# Shaping a Nanobody Against Thioredoxin

The target was a thioredoxin from the Terrabacteria group, a member of the family of small proteins that reduce disulfide bonds.

Target sequence: MIKYLKNEEDFLDLTAKGCVLVDFFAEWCGPCKIMGEILETVDADILKVNTDEFPNLAQKFGVMSIPTLILFKDGSETNKMIGLQSKEEILNFINK

Starting nanobody: QVQLQESGGGLVQSGGSLRLSCAASRNIDSFIYIGWYRQAPGNQRELVASIVDRTNTKYVDSVKGRFTISRDIAENTVYLQMNSLNPEDTAVYYCKGAALEGGRFAIYWGKGTQVTVSS

Here is the predicted structure of the unmutated complex.
Amino acid sequence: MIKYLKNEEDFLDLTAKGCVLVDFFAEWCGPCKIMGEILETVDADILKVNTDEFPNLAQKFGVMSIPTLILFKDGSETNKMIGLQSKEEILNFINK
Amino acid sequence: QVQLQESGGGLVQSGGSLRLSCAASRNIDSFIYIGWYRQAPGNQRELVASIVDRTNTKYVDSVKGRFTISRDIAENTVYLQMNSLNPEDTAVYYCKGAALEGGRFAIYWGKGTQVTVSS
């Protein structure tokens, strides 16, 4: 299920439980659009964060390029994937 | 390692004008995205104006008709012309650029320049 972050305050609640894949993107970013299409085929809880709307949140997690995926497990950041990734790479990232 | 440096901020009276500059240390054409953001005390940083693909400009509603974003390739600089300033425009103004690097956009921020508008 894909959700878009609407308010910065909601981030903690939306990432607090289970596995949540967070996708940092921008509307003008071509590689981000390709990633978004791939993520529609991934069976996972996905939270999309627009870095133009939420620059402070992006800075908080050290997002210095887009697209960036961060996997949260029970509210804890695990690791990052930088740049465009294949579906297989994303599935391996989620299942480790 | 500063890729973007802002200047031109200062104190100005309500109704006045300022021009902010964002000087790039690399070819400004390498930035597919350049944006101006601002952050007032106690607030989140917000987008003010941007240029995508050298020509596609966007403005937030509160600055439309008053602010103009532009670029000068020869000077390697992006400008924000701010007219008809009011105290609500008081903030630190930041320049953001994004350059395509190997399948991703690398994001660069300047350190900011203070704009203070007195009543």

The site on the target included Trp28, Cys29 and Pro31, a patch around Asp52 and Pro55, and loops carrying Met64 to Ile66 and Gly83 to Leu84. The nanobody met it with all three binding loops (CDR1 to CDR3) and part of its framework. Numbering runs sequentially along each chain and follows no antibody scheme.

All structures and outcomes were computed, and none was confirmed by experiment. Each round mutated the baseline, meaning the best nanobody so far.

## 1. R104L+I107Q

The first round examined R104L+I107Q, and the predicted call was much weaker binding. In CDR3, Arg104 had rested against target Ser65, while Ile107 lay along target Met64, Ser65 and Ile66, its backbone hydrogen-bonded to Met64. The variant could not be placed reliably. Polar glutamine may have suited that largely nonpolar stretch poorly, though either mutation could have been responsible.

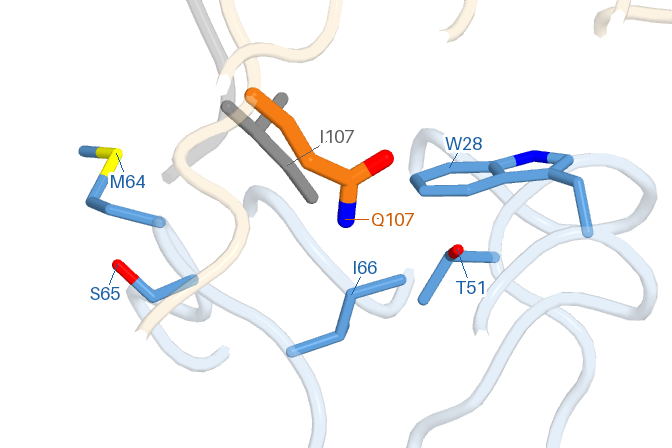
I107Q near target Met64, Ser65 and Ile66, with the old side chain gray, the new one orange and target residues blue. These views use one predicted model apiece and draw its polar contacts as dashes; only those that persist from model to model count as bonds in the text.

## 2. K96G+I107S

The K96G+I107S variant's predicted affinity sank far below the baseline. Lys96 in CDR3 had formed a salt bridge with target Asp52. Glycine removed that charge, and serine took away most of the nonpolar bulk at 107. Again no dependable binding arrangement emerged.

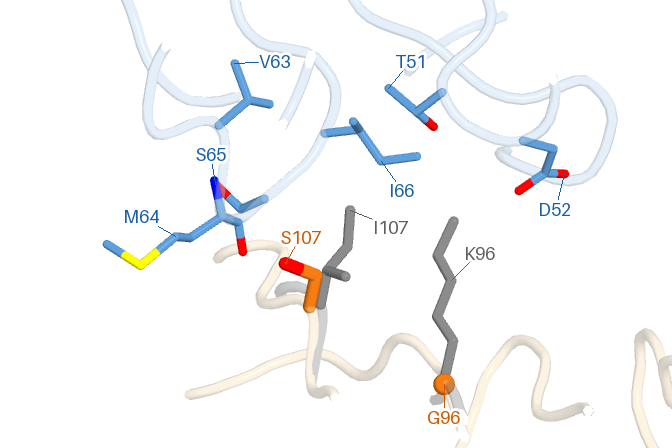
K96G+I107S laid onto the earlier design's pose, near target Asp52, Met64 and Ile66.

## 3. Y33F

For Y33F, the modelled consequence was greatly improved binding. This CDR1 ring leaned on target Trp28 with or without its hydroxyl, and framework Tyr37 gained a hydrogen bond to the backbone of target Asp52. Removing the hydroxyl may have let this corner settle more closely. The variant became the baseline.

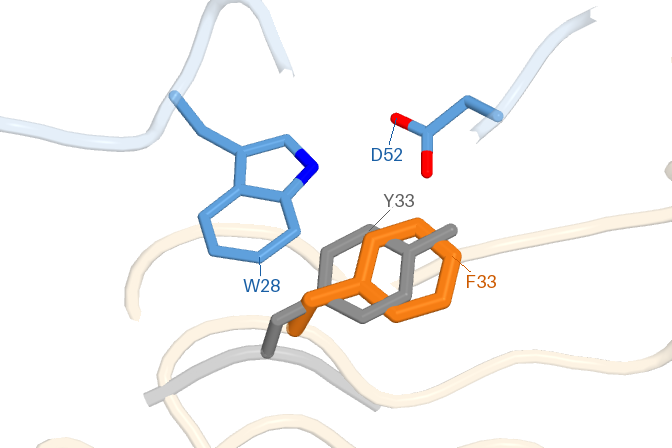
Y33F beside target Trp28 and Asp52.

## 4. F105R

F105R came next, with a prediction of sharply reduced binding. Phe105 in CDR3 had nestled against target Trp28, Cys29 and Pro31, with a backbone hydrogen bond to target Ile66. With arginine, the complex became uncertain. Burying a charge among these nonpolar residues was probably costly.

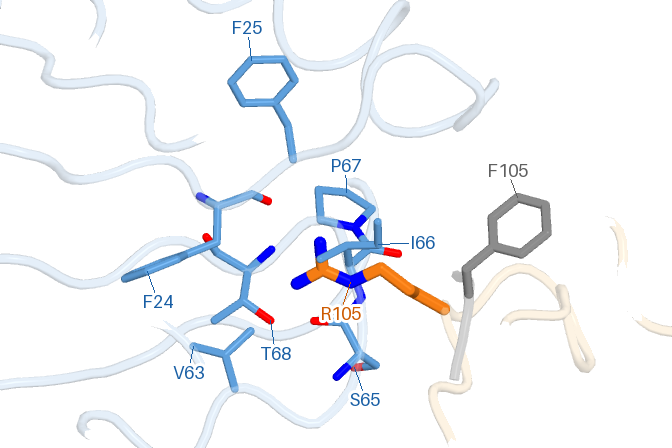
F105R laid onto the earlier design's pose, near target Ser65, Ile66 and Pro67.

## 5. I34L+G103D

With I34L+G103D, predicted affinity rose above the baseline. Position 34 in CDR1 made no lasting target contact with either residue. In CDR3, Gly103 had only grazed target Pro31 and Leu84, whereas Asp103 sat against target Gly83 and formed a backbone hydrogen bond with Leu84. That foothold was a plausible cause, though an internal effect of Leu34 remained possible. Both mutations were carried forward.

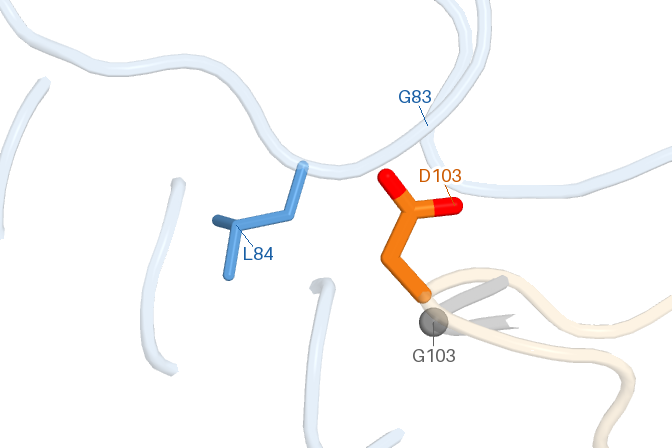
G103D beside target Gly83 and Leu84.

## 6. D103P+I107V

Under D103P+I107V, modelled binding worsened greatly. Both positions kept their backbone hydrogen bonds, but Pro103 lost touch with target Gly83, and the shorter Val107 reached target Met64 without Ser65 or Ile66. Binder Arg104 also left target Ile82 and Gly83. Backbone pairing apparently could not make up for thinner packing.

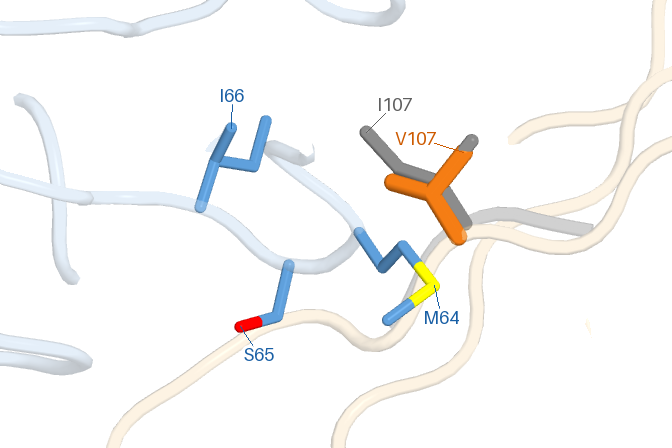
I107V beside target Met64, Ser65 and Ile66.

## 7. F33Y+D103L

The predicted call for F33Y+D103L was much weaker binding. Tyr33 touched target Trp28 and Asp52, as Phe33 had, but binder Tyr37 lost its bond to the Asp52 backbone. Leu103 kept the backbone bond to target Leu84 and leaned on that residue instead of Gly83. Given round 3, the restored hydroxyl was a likely contributor.

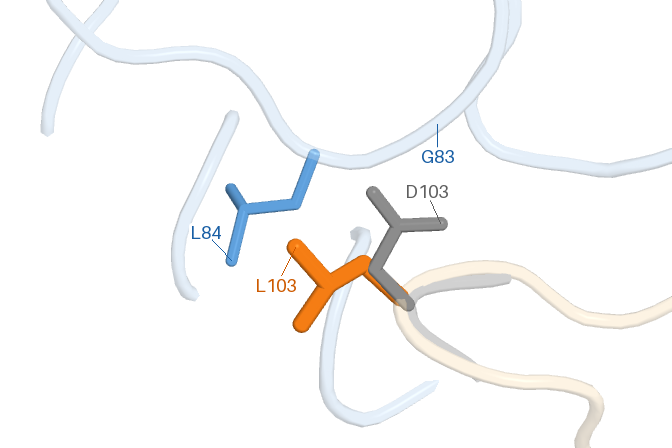
D103L beside target Gly83 and Leu84.

## 8. F33W+K96R

The F33W+K96R variant's expected affinity stayed about level with the baseline. Trp33 retained contact with target Trp28 but not Asp52, while Arg96 preserved the salt bridge. Binder Asp103 slipped from target Gly83 and Leu84, and binder Ile107 from target Ser65. A larger ring and another positive residue seemed tolerable together, but neither was kept.

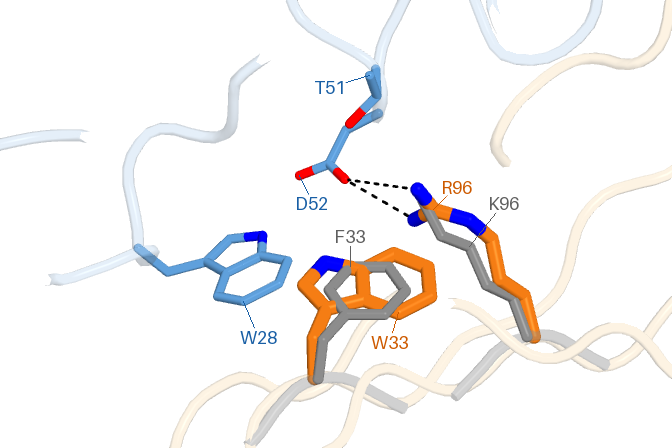
F33W+K96R near target Trp28, Thr51 and Asp52.

## 9. F33Y+D103G

For F33Y+D103G, modelled binding deteriorated steeply. Gly103 gave up the backbone bond to target Leu84 and merely brushed that loop. Tyr33 kept the ring's contacts, but binder Tyr37 now bonded to target Asp52 without engaging its backbone. These reversals left only Leu34 from the earlier gains, and it evidently could not sustain them alone.

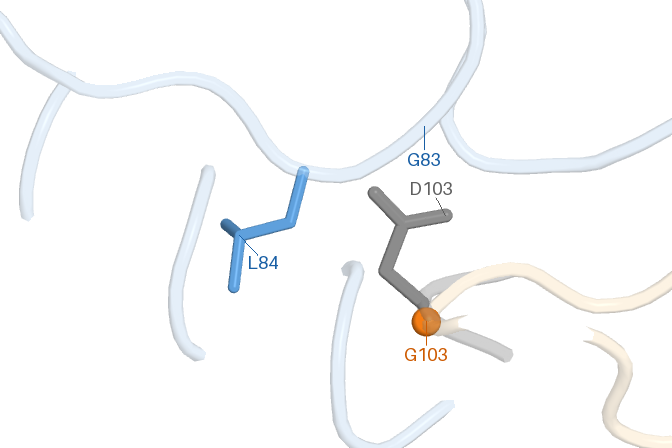
D103G beside target Gly83 and Leu84.

## 10. F33I+F105V

F33I+F105V drew a prediction of greatly reduced binding. Ile33 touched target Trp28 but not Asp52, and Val105 kept all of phenylalanine's partners. Binder Ile32 gained contact with Trp28 while binder Val52 lost it, and Tyr37 lost its bond to the target backbone. The smaller, branched side chains may have reached the same neighbors while filling the space less well.

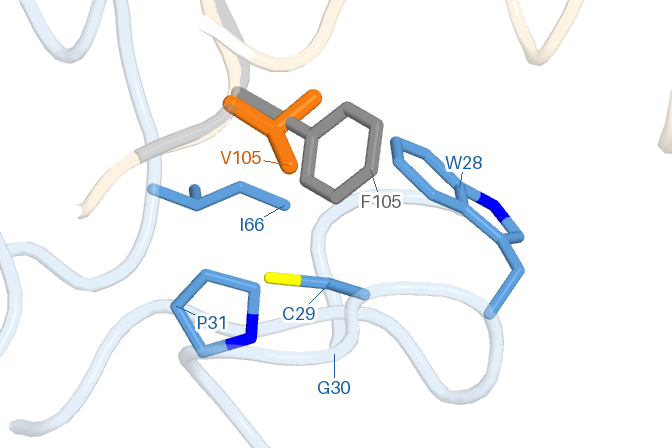
F105V near target Trp28, Cys29, Pro31 and Ile66.

## 11. F33V+D103E

Predicted affinity for F33V+D103E fell far below the baseline. Val33 reached only target Trp28, and binder Tyr37 again lost its bond to the target Asp52 backbone. Glu103 kept the backbone bond to target Leu84, but both it and binder Arg104 left target Gly83. Preserving the negative charge at 103 was not enough for this pair.

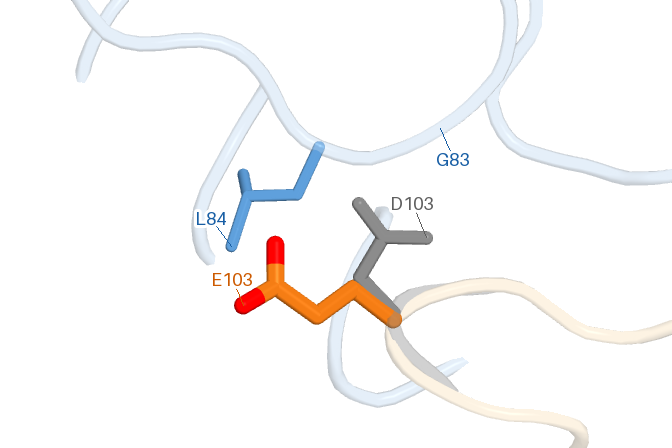
D103E beside target Gly83 and Leu84.

## 12. I32K+I107L

With I32K+I107L, modelled binding improved. Ile32 in CDR1 had only skimmed target Trp28, whereas Lys32 lay against it, as lysine's long hydrocarbon stem allows. Leu107 kept isoleucine's contacts with target Met64, Ser65 and Ile66. Binder Asp103 lost its Gly83 contact and backbone bond on the target, yet still touched Leu84. Either mutation could have supplied the gain, and both entered the baseline.

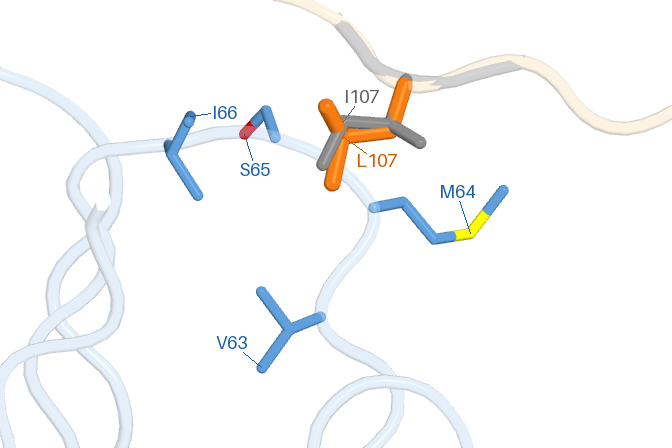
I107L beside target Met64, Ser65 and Ile66.

## 13. F33T+D103Y

The prediction for F33T+D103Y was weaker binding. Thr33 kept contact with target Trp28 but lost Asp52, and binder Leu107 left target Ser65. Tyr103 stayed against target Leu84 and restored the backbone bond there. Losing the ring at 33 may have outweighed that bond.

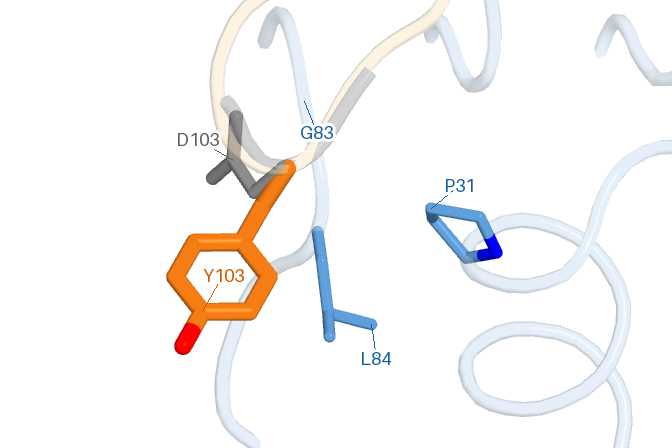
D103Y near target Pro31, Gly83 and Leu84.

## 14. V52Y

The V52Y variant's expected affinity dropped below the baseline. This CDR2 position touched target Trp28 as either valine or tyrosine, and binder Asp103 even recovered its hold on target Gly83 and Leu84. The contacts did not explain the decline.

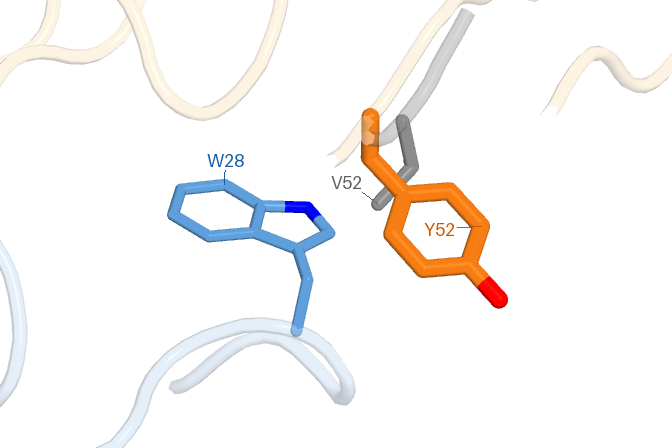
V52Y beside target Trp28.

## 15. F105M+L107S

For F105M+L107S, modelled binding worsened severely. Met105 kept target Trp28 and Cys29 but lost Pro31, and Ser107 retained only its backbone bond to target Met64. Further away, binder Lys96 lost its salt bridge, Tyr37 its bond to the target backbone, and framework Trp109 its contact with target Pro55. New contacts, including binder Leu100 with target Pro31, apparently did not compensate.

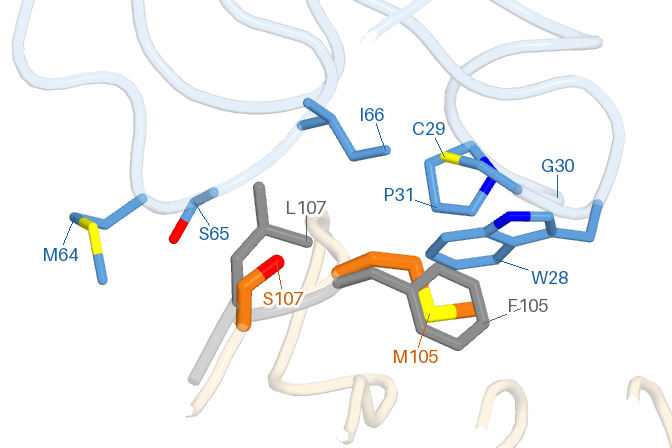
F105M+L107S near target Trp28, Cys29, Pro31, Met64 and Ile66.

## 16. K96S+D103S

K96S+D103S received a predicted call of reduced binding. Ser96 had no stable target partner in place of the salt bridge to Asp52, and binder Tyr37 lost its bond to that residue's backbone. Ser103 only brushed target Leu84, where aspartate had rested. Both mutations shed contacts, so the cost could not be assigned to either.

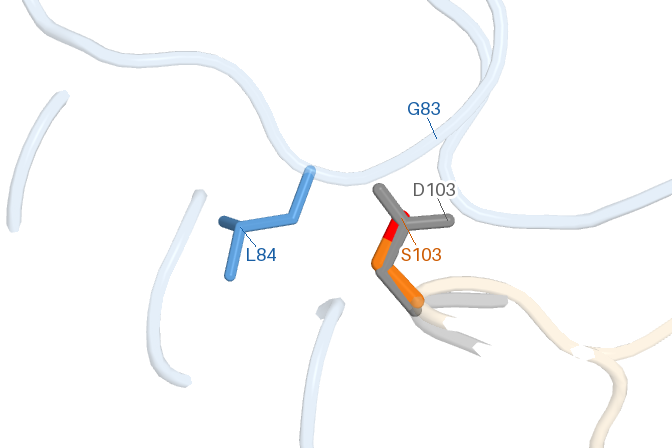
D103S beside target Gly83 and Leu84.

## 17. F105M+L107F

With F105M+L107F, predicted affinity stayed roughly level with the baseline. Met105 again missed target Pro31, and binder Lys96, Tyr37 and Trp109 lost the same interactions as in round 15. Phe107, however, kept leucine's contacts and extended to target Thr51 and Val63, while binder Asp103 regained its backbone bond to target Leu84. This variant differed from that of round 15 only at 107, so phenylalanine was strongly favored over serine there, probably for its nonpolar bulk. The baseline was unchanged.

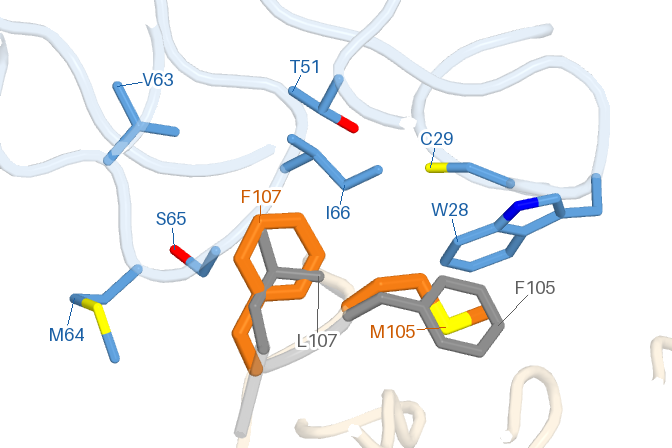
F105M+L107F near target Trp28, Thr51, Val63, Met64 and Ile66.

## The best design and the target's preferences

The best design came from round 12 and carried I32K+Y33F+I34L+G103D+I107L. It was predicted to bind far better than the starting nanobody, with a confidently modelled interface.

Final nanobody: QVQLQESGGGLVQSGGSLRLSCAASRNIDSFKFLGWYRQAPGNQRELVASIVDRTNTKYVDSVKGRFTISRDIAENTVYLQMNSLNPEDTAVYYCKGAALEGDRFALYWGKGTQVTVSS

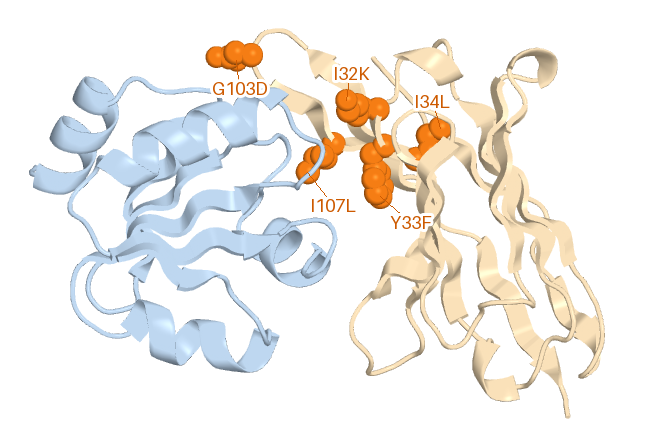
The final complex, with the target pale blue, the binder pale orange and side chains that differ from the start as orange spheres.

The predictions favored a largely nonpolar surround for target Trp28, built from binder Phe33, Val52, Ala98 and Phe105, with Lys32 alongside. Phenylalanine at 33 had the clearest support, and tryptophan was tolerated together with Arg96. Along target Met64 to Ile66, the models favored backbone pairing from binder positions 105 and 107, with phenylalanine at 105 and a sizeable hydrophobic residue such as leucine at 107.

Around these, the favored designs placed a positive residue at 96 opposite target Asp52, although round 17 showed that losing the salt bridge could be offset. They also kept Asp103 and Arg104 near target Ile82 to Leu84, framework Tyr37, Arg45 and Trp109 against target Pro55, and framework Gln44 hydrogen-bonded to target Glu8 and Asn56.

The predictions argued directly against tyrosine at binder positions 33 and 52 and arginine at 105. Less certainly, because the mutations came in pairs, they disfavored nonaromatic residues at 33, small or polar residues at 107, removing the charge at 96, and replacing Asp103.